# Reading side-chain swaps in a nanobody against IscA

The target is the Fe-S cluster assembly iron-binding protein IscA from Actinomadura.

Target sequence: MLILTGAAAAAIRNLSSQSGLARDGGMRIAPGHDDPSLLTMAVTDRPASTDEVMEIDGTRLFLEPTTTAALRGKVLDARIGEHGHVVFVINAPSR

Starting nanobody, numbered sequentially along the chain: QVQLVESGGGMVQPGGSLRLSCAASGFRFRNYEMSWVRRAPGKGPEWVSSIYGGGGQILYADSVKGRFTISRDNAKNTLYLQMNSLKPEDTALYYCAKQNLLRPDGYIDWGQGTQVTVSS

Here is the predicted structure of the unmutated complex.
Amino acid sequence: MLILTGAAAAAIRNLSSQSGLARDGGMRIAPGHDDPSLLTMAVTDRPASTDEVMEIDGTRLFLEPTTTAALRGKVLDARIGEHGHVVFVINAPSR
Amino acid sequence: QVQLVESGGGMVQPGGSLRLSCAASGFRFRNYEMSWVRRAPGKGPEWVSSIYGGGGQILYADSVKGRFTISRDNAKNTLYLQMNSLKPEDTALYYCAKQNLLRPDGYIDWGQGTQVTVSS
């Protein structure tokens, strides 16, 4: 199971709210089209039919099936990147 | 099929203006943070500007602040870049791209680009 930090959950809620999404919306993590070893993340209206859906702390996260396995036990965090963007980071579990 | 088609490029003299457009289809455009990215000859991609799906938060590279204006029309699925006070160093192939939130310089999809050439 992927674990979200408080910062990541708050960032997901803020971005989803600012996008004006329907209540079925959230963030989606999936392999990149051109480089499947590169994970992508973006706001979306709804999960793909095969996505796994996580609801954690009032947020919704959609995981492409192979992504779910790859992220098991990992931690999703968020910070402000050098361009001023909100940037999400996948970290190893804390001890 | 995701498609991003850029247009509006051309040749202009220094100090001139151009307005780029990017027509989007095949995805729910309004949900995505969108970016303009450029590639000058012999150089890698350089982020220019981004705009969030609702149009509220806008970001610019320092090199274009005050000269370029990004905007979007979610009803027309179109992203725009108004470029004023153009300089020779703005010469590049300009792409519109879907921003990847896991990498600040990563992109999910992008188009084929539109050429902007600034020369006297």

Nothing here comes from an experiment: the structures and all effects on binding are a model's predictions.

## 1. N31->L and P104->D

The starting binder has no reliable placement on IscA, so neither N31 in CDR1 nor P104 in CDR3 has assignable contacts. What do N31->L and P104->D do together?

Prediction: A gain, and this candidate becomes the parent sequence, the base for further swaps. Binder L31 rests against target T44. Binder D104 meets target G81 and hydrogen-bonds to the backbone of E82, despite that residue's like charge. Either swap could be helping to settle the complex.

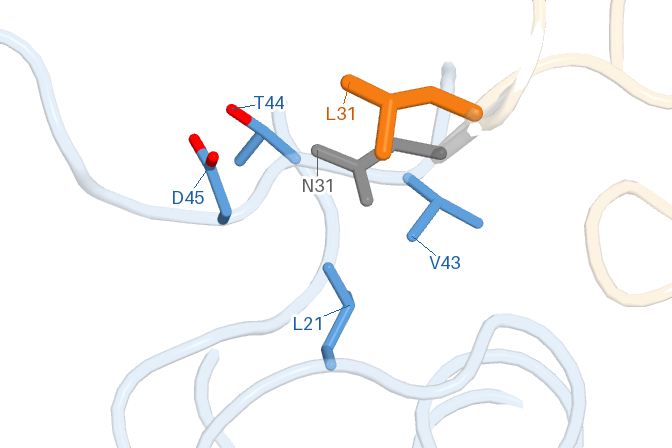
N31->L near target L21, V43, T44 and D45, with the old side chain gray, the new one orange and target residues blue. Throughout, dashed lines are the polar contacts of just the one model drawn; some don't hold up in repeat predictions, and the text doesn't count them.

## 2. L31->K

Binder L31 lies against target T44. How does L31->K, which adds a positive charge, fare?

Prediction: A large loss, so L31 stays. The model can no longer place the binder with confidence. A charged tip is probably costly where a nonpolar side chain sat against the target.

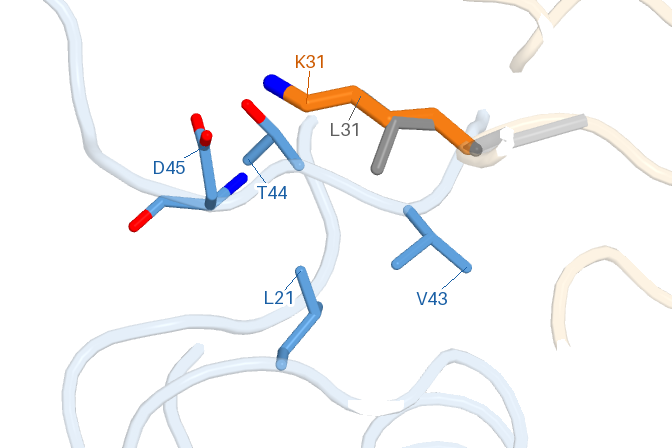
L31->K laid onto the parent sequence's pose, near target L21, V43, T44 and D45.

## 3. R30->N and S50->G

Binder R30 in CDR1 grazes target D45, and binder S50 in CDR2 hydrogen-bonds to target H85. What follows from R30->N with S50->G?

Prediction: The pair is predicted to be strongly deleterious and is dropped. No dependable complex emerges. Glycine lacks serine's hydroxyl and asparagine lacks arginine's charge, but their effects cannot be separated here.

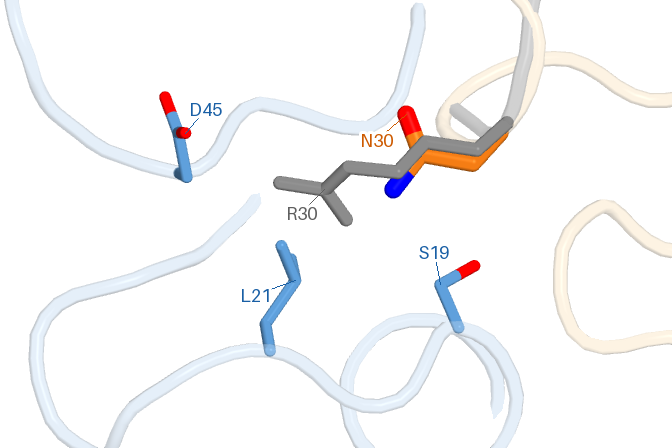
R30->N laid onto the parent sequence's pose, near target S19, L21 and D45.

## 4. R28->T and D104->E

Binder R28 in CDR1 forms a salt bridge with target D45, while binder D104 contacts target G81 and E82. What happens with R28->T and D104->E?

Prediction: A gain, and both swaps enter the parent sequence. T28 only brushes target D45. E104 lies along target G81, E82, H83, H85 and V87, hydrogen-bonding to H85 and the backbone from E82 to G84. Binder S50 also settles against H85. Glutamate's reach may outweigh the lost salt bridge, though T28 could contribute too.

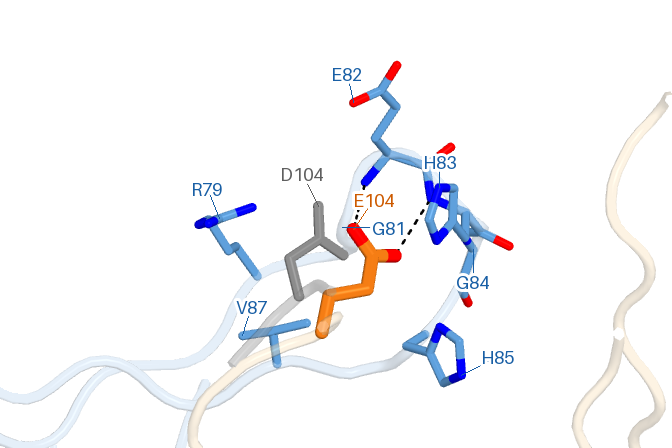
D104->E beside target R79, G81 through H85, and V87.

## 5. L31->F

Binder L31 now nestles among target L21, V43, T44 and D45. How does this patch take the aromatic ring of L31->F?

Prediction: The swap is predicted to be deleterious, and leucine remains. F31 keeps the other neighbors but loses target V43, and binder E104 loses its hydrogen bond to target H85. Shape appears to matter here as well as hydrophobicity.

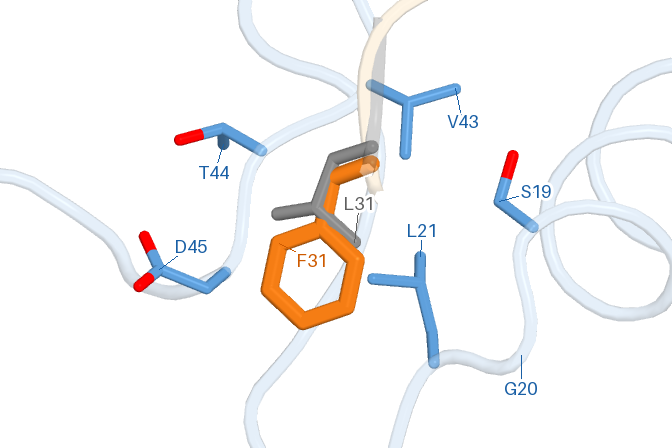
L31->F among target S19, G20, L21, V43, T44 and D45.

## 6. L102->Q and I108->N

In CDR3, binder L102 contacts target L39, T40, M41, F88 and I90, and binder I108 leans on T40. What comes of L102->Q with I108->N?

Prediction: A large loss, and neither swap is kept. The binder has no convincing position on the target. Amides probably suit this mostly hydrophobic strand surface poorly, although either swap might dominate.

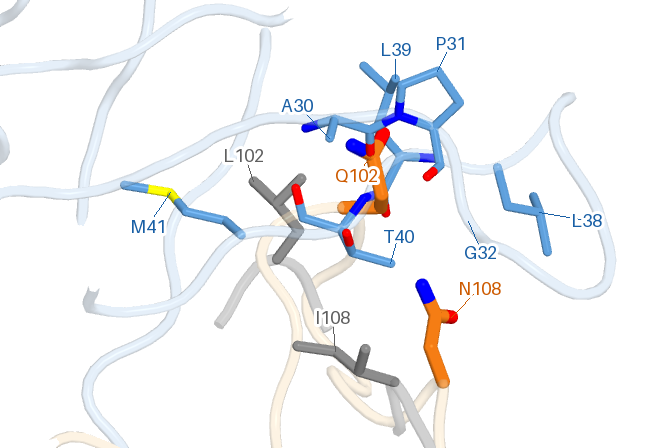
L102->Q and I108->N laid onto the parent sequence's pose, near target L38, L39, T40 and M41.

## 7. Q99->R and E104->S

Binder Q99 in CDR3 touches target H85, and binder E104 hydrogen-bonds along target E82 to H85. What is the effect of Q99->R with E104->S?

Prediction: A loss, leaving the parent sequence unchanged. R99 still touches target H85, but S104 only skims H85 and V87, and binder S50 no longer rests against H85. Serine seems too short to replace glutamate's hydrogen bonds, though arginine may share the blame.

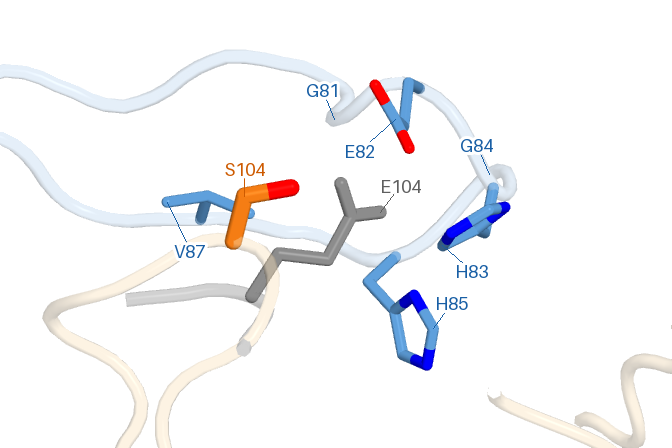
E104->S beside target G81 through H85 and V87.

## 8. E33->L

Binder E33 in CDR1 hydrogen-bonds to target H85. What does the nonpolar swap E33->L bring?

Prediction: The swap is predicted to be beneficial and is carried forward. L33 sits against target H85, as binder Y52 now does, while binder W47 and S50 lose their contacts with it. Binder E104 comes near the like charge of target E82. A histidine ring can take nonpolar neighbors as well as hydrogen bonds, and here it seems to favor them.

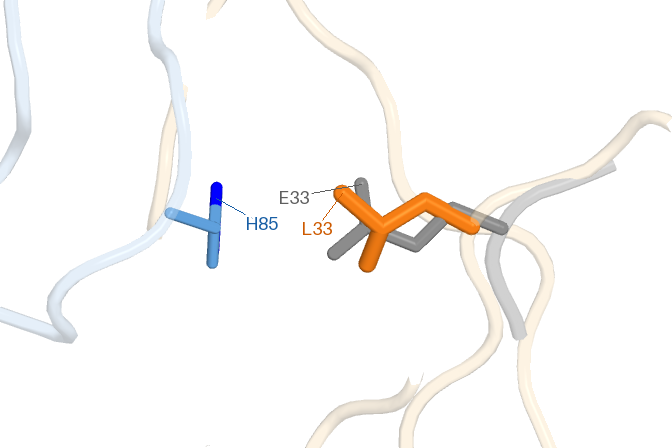
E33->L next to target H85.

## 9. Y32->V and E104->D

Binder Y32 in CDR1 touches target A42 and hydrogen-bonds to the V43 backbone. Binder E104 contacts target G81, E82 and V87. How do the smaller side chains of Y32->V and E104->D fare?

Prediction: A gain, and the parent sequence takes both. V32 scarcely reaches target V43, but D104 forms a salt bridge with target R79 and keeps the bond to the E82 backbone. Binder T28 closes in on target D45. The salt bridge may help, but both exchanges between aspartate and glutamate come with another swap, so neither acid is shown to be superior.

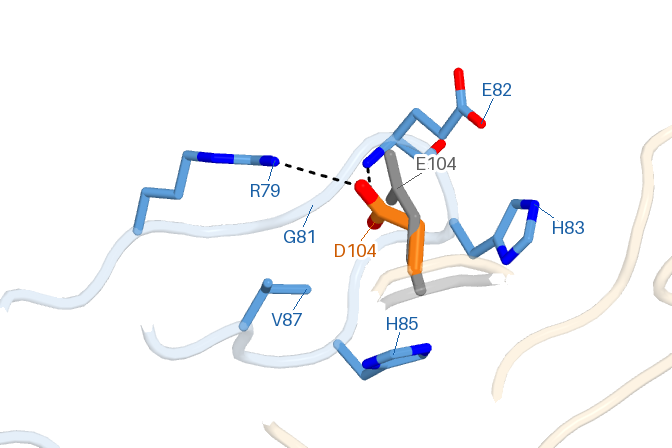
E104->D near target R79, G81, E82, H83, H85 and V87.

## 10. L101->V

Binder L101 in CDR3 makes backbone-to-backbone hydrogen bonds with target M41 and F88 and fits against both, along with A42. What does L101->V change?

Prediction: A large loss, so L101 is retained. The binder adopts a different pose, with V101 against target L15 and V43 and bonded to the V43 backbone. Shorter and branched nearer the main chain, valine may be unable to hold the original arrangement.

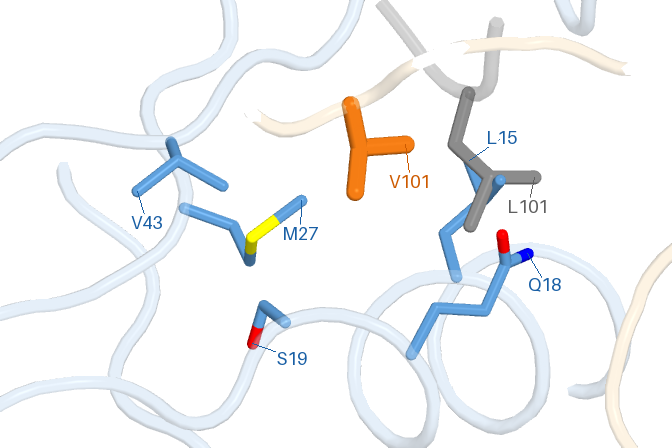
L101->V near target L15, Q18, S19, M27 and V43, with the old binder laid onto the new pose.

## 11. L101->F and L102->V

Together, binder L101 and L102 cover target L39 through A42, F88 and I90. What if L101->F and L102->V redistribute their bulk?

Prediction: This candidate is predicted to be highly deleterious and is set aside. The model finds no trustworthy binding arrangement. Both positions remain hydrophobic, which suggests that at least one depends on leucine's shape.

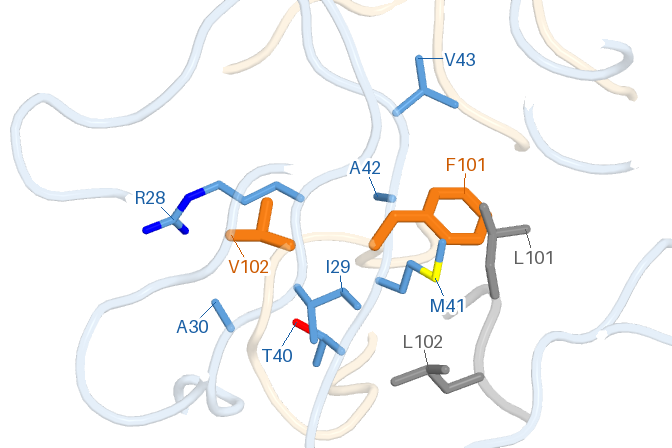
L101->F and L102->V laid onto the parent sequence's pose, near target I29 and T40 through V43.

## 12. Q99->E

Binder Q99 rests on target H85. What results from Q99->E, which keeps the size and adds a negative charge?

Prediction: A large loss, and glutamine stays. E99 makes only faint contact with target M41 and H85. Partly burying a carboxylate without a good partner is a plausible cost.

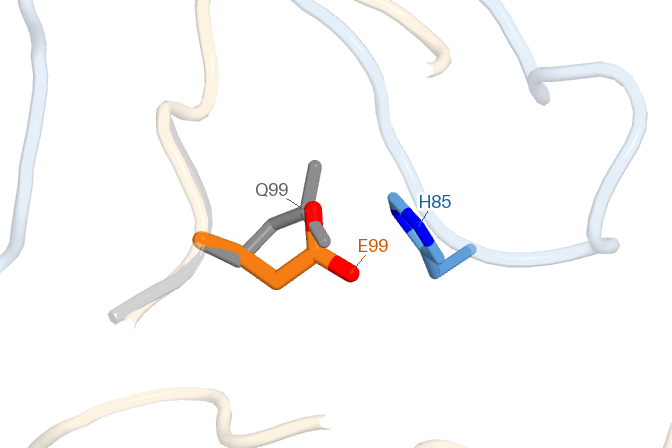
Q99->E next to target H85.

## 13. Q99->T

With binder Q99 again against target H85, how does the smaller, uncharged Q99->T compare?

Prediction: The swap is predicted to be neutral, and the parent sequence keeps Q99. T99 lightly brushes target M41, A42 and H85, while binder D104 loses contact with target G81. Close contact with H85 thus seems dispensable at position 99, pointing to charge as glutamate's problem.

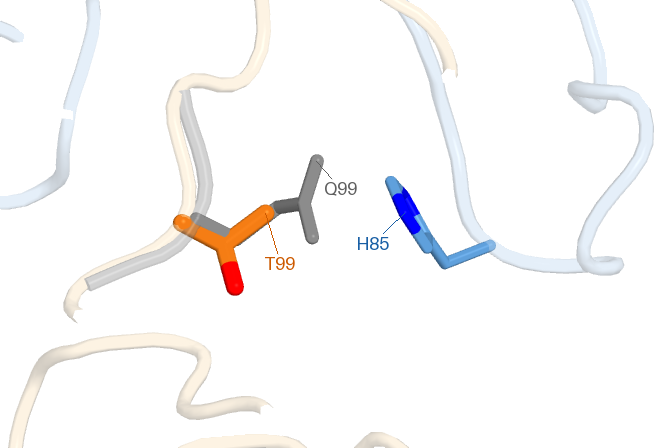
Q99->T next to target H85.

## 14. R30->L

Binder R30 now makes only glancing contact with target S19 and G20. What does R30->L do?

Prediction: A large loss, so R30 remains. L30 just reaches target S19, and binder G54 loses its backbone hydrogen bond with target Q18. Arginine's own contacts do not explain so large an effect, and its role may be indirect.

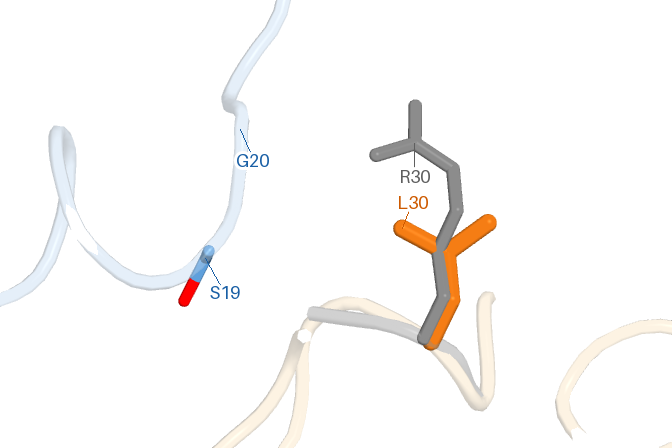
R30->L near target S19 and G20.

## 15. Y52->F and I108->P

Binder Y52 in CDR2 contacts target L15, Q18 and H85 and hydrogen-bonds to the V86 backbone. Binder I108 touches target T40. Where do Y52->F and I108->P lead?

Prediction: The pair is predicted to be strongly deleterious and is not adopted. The binder docks differently, with F52 on target A11 and N14, and P108 on target H83. The missing hydroxyl, proline's constraint on CDR3, or both may be responsible.

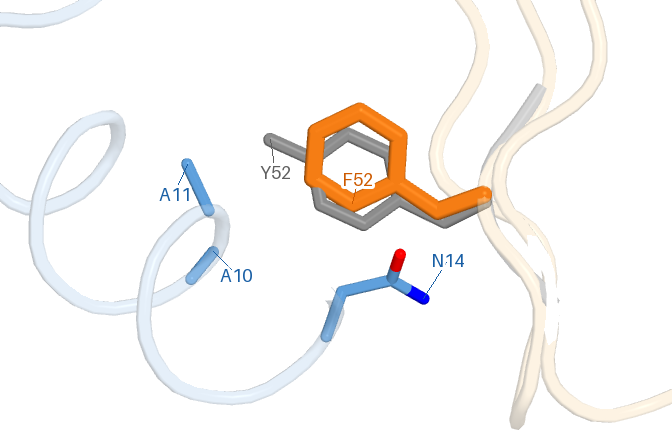
Y52->F near target A10, A11 and N14, with the old binder laid onto the new pose.

## 16. D104->H

Binder D104 pairs with the charge of target R79 and contacts G81 and E82. How does D104->H perform?

Prediction: A large loss, and aspartate is kept. H104 leaves those partners and only grazes target T40 and A42. Hydrogen bonds from binder G54 to target Q18 and from binder D109 to target H33 also vanish. An acid here probably helps position the wider interface.

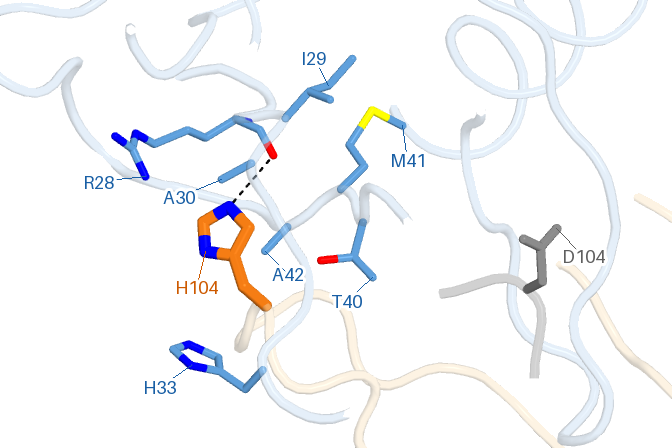
D104->H near target H33, T40, M41 and A42, with the old binder laid onto the new pose.

## What IscA wants from a binder

Candidate 9 is the best overall, with a large predicted gain over the start. It carries R28->T, N31->L, Y32->V, E33->L and P104->D.

Final sequence: QVQLVESGGGMVQPGGSLRLSCAASGFTFRLVLMSWVRRAPGKGPEWVSSIYGGGGQILYADSVKGRFTISRDNAKNTLYLQMNSLKPEDTALYYCAKQNLLRDDGYIDWGQGTQVTVSS

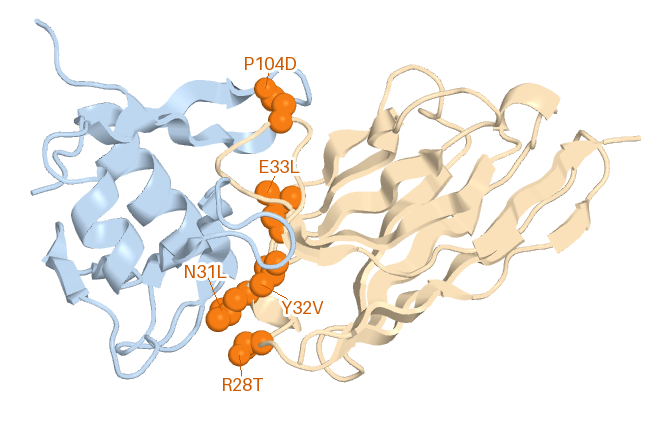
The whole final complex, with the target pale blue, the binder pale orange and side chains that differ from the start as orange spheres.

The predictions favor leucines at binder positions 101 and 102, covering the target's hydrophobic strands around M41 and F88, with binder N100 bonding to the nearby backbone and I108 against target T40. They also favor leucine at binder 31, beside target L21 and V43, and at binder 33, against target H85. Binder 104 does best with an acid that hydrogen-bonds to the target's E82 loop, and aspartate can also pair with target R79.

Binder 99 accepts uncharged glutamine or threonine. Binder R30 is worth keeping despite its sparse contacts, as is Y52, though its evidence comes from a paired swap. The predictions argue against lysine or phenylalanine at 31, glutamate at 99, valine at 101, histidine at 104, and making 102 and 108 polar together.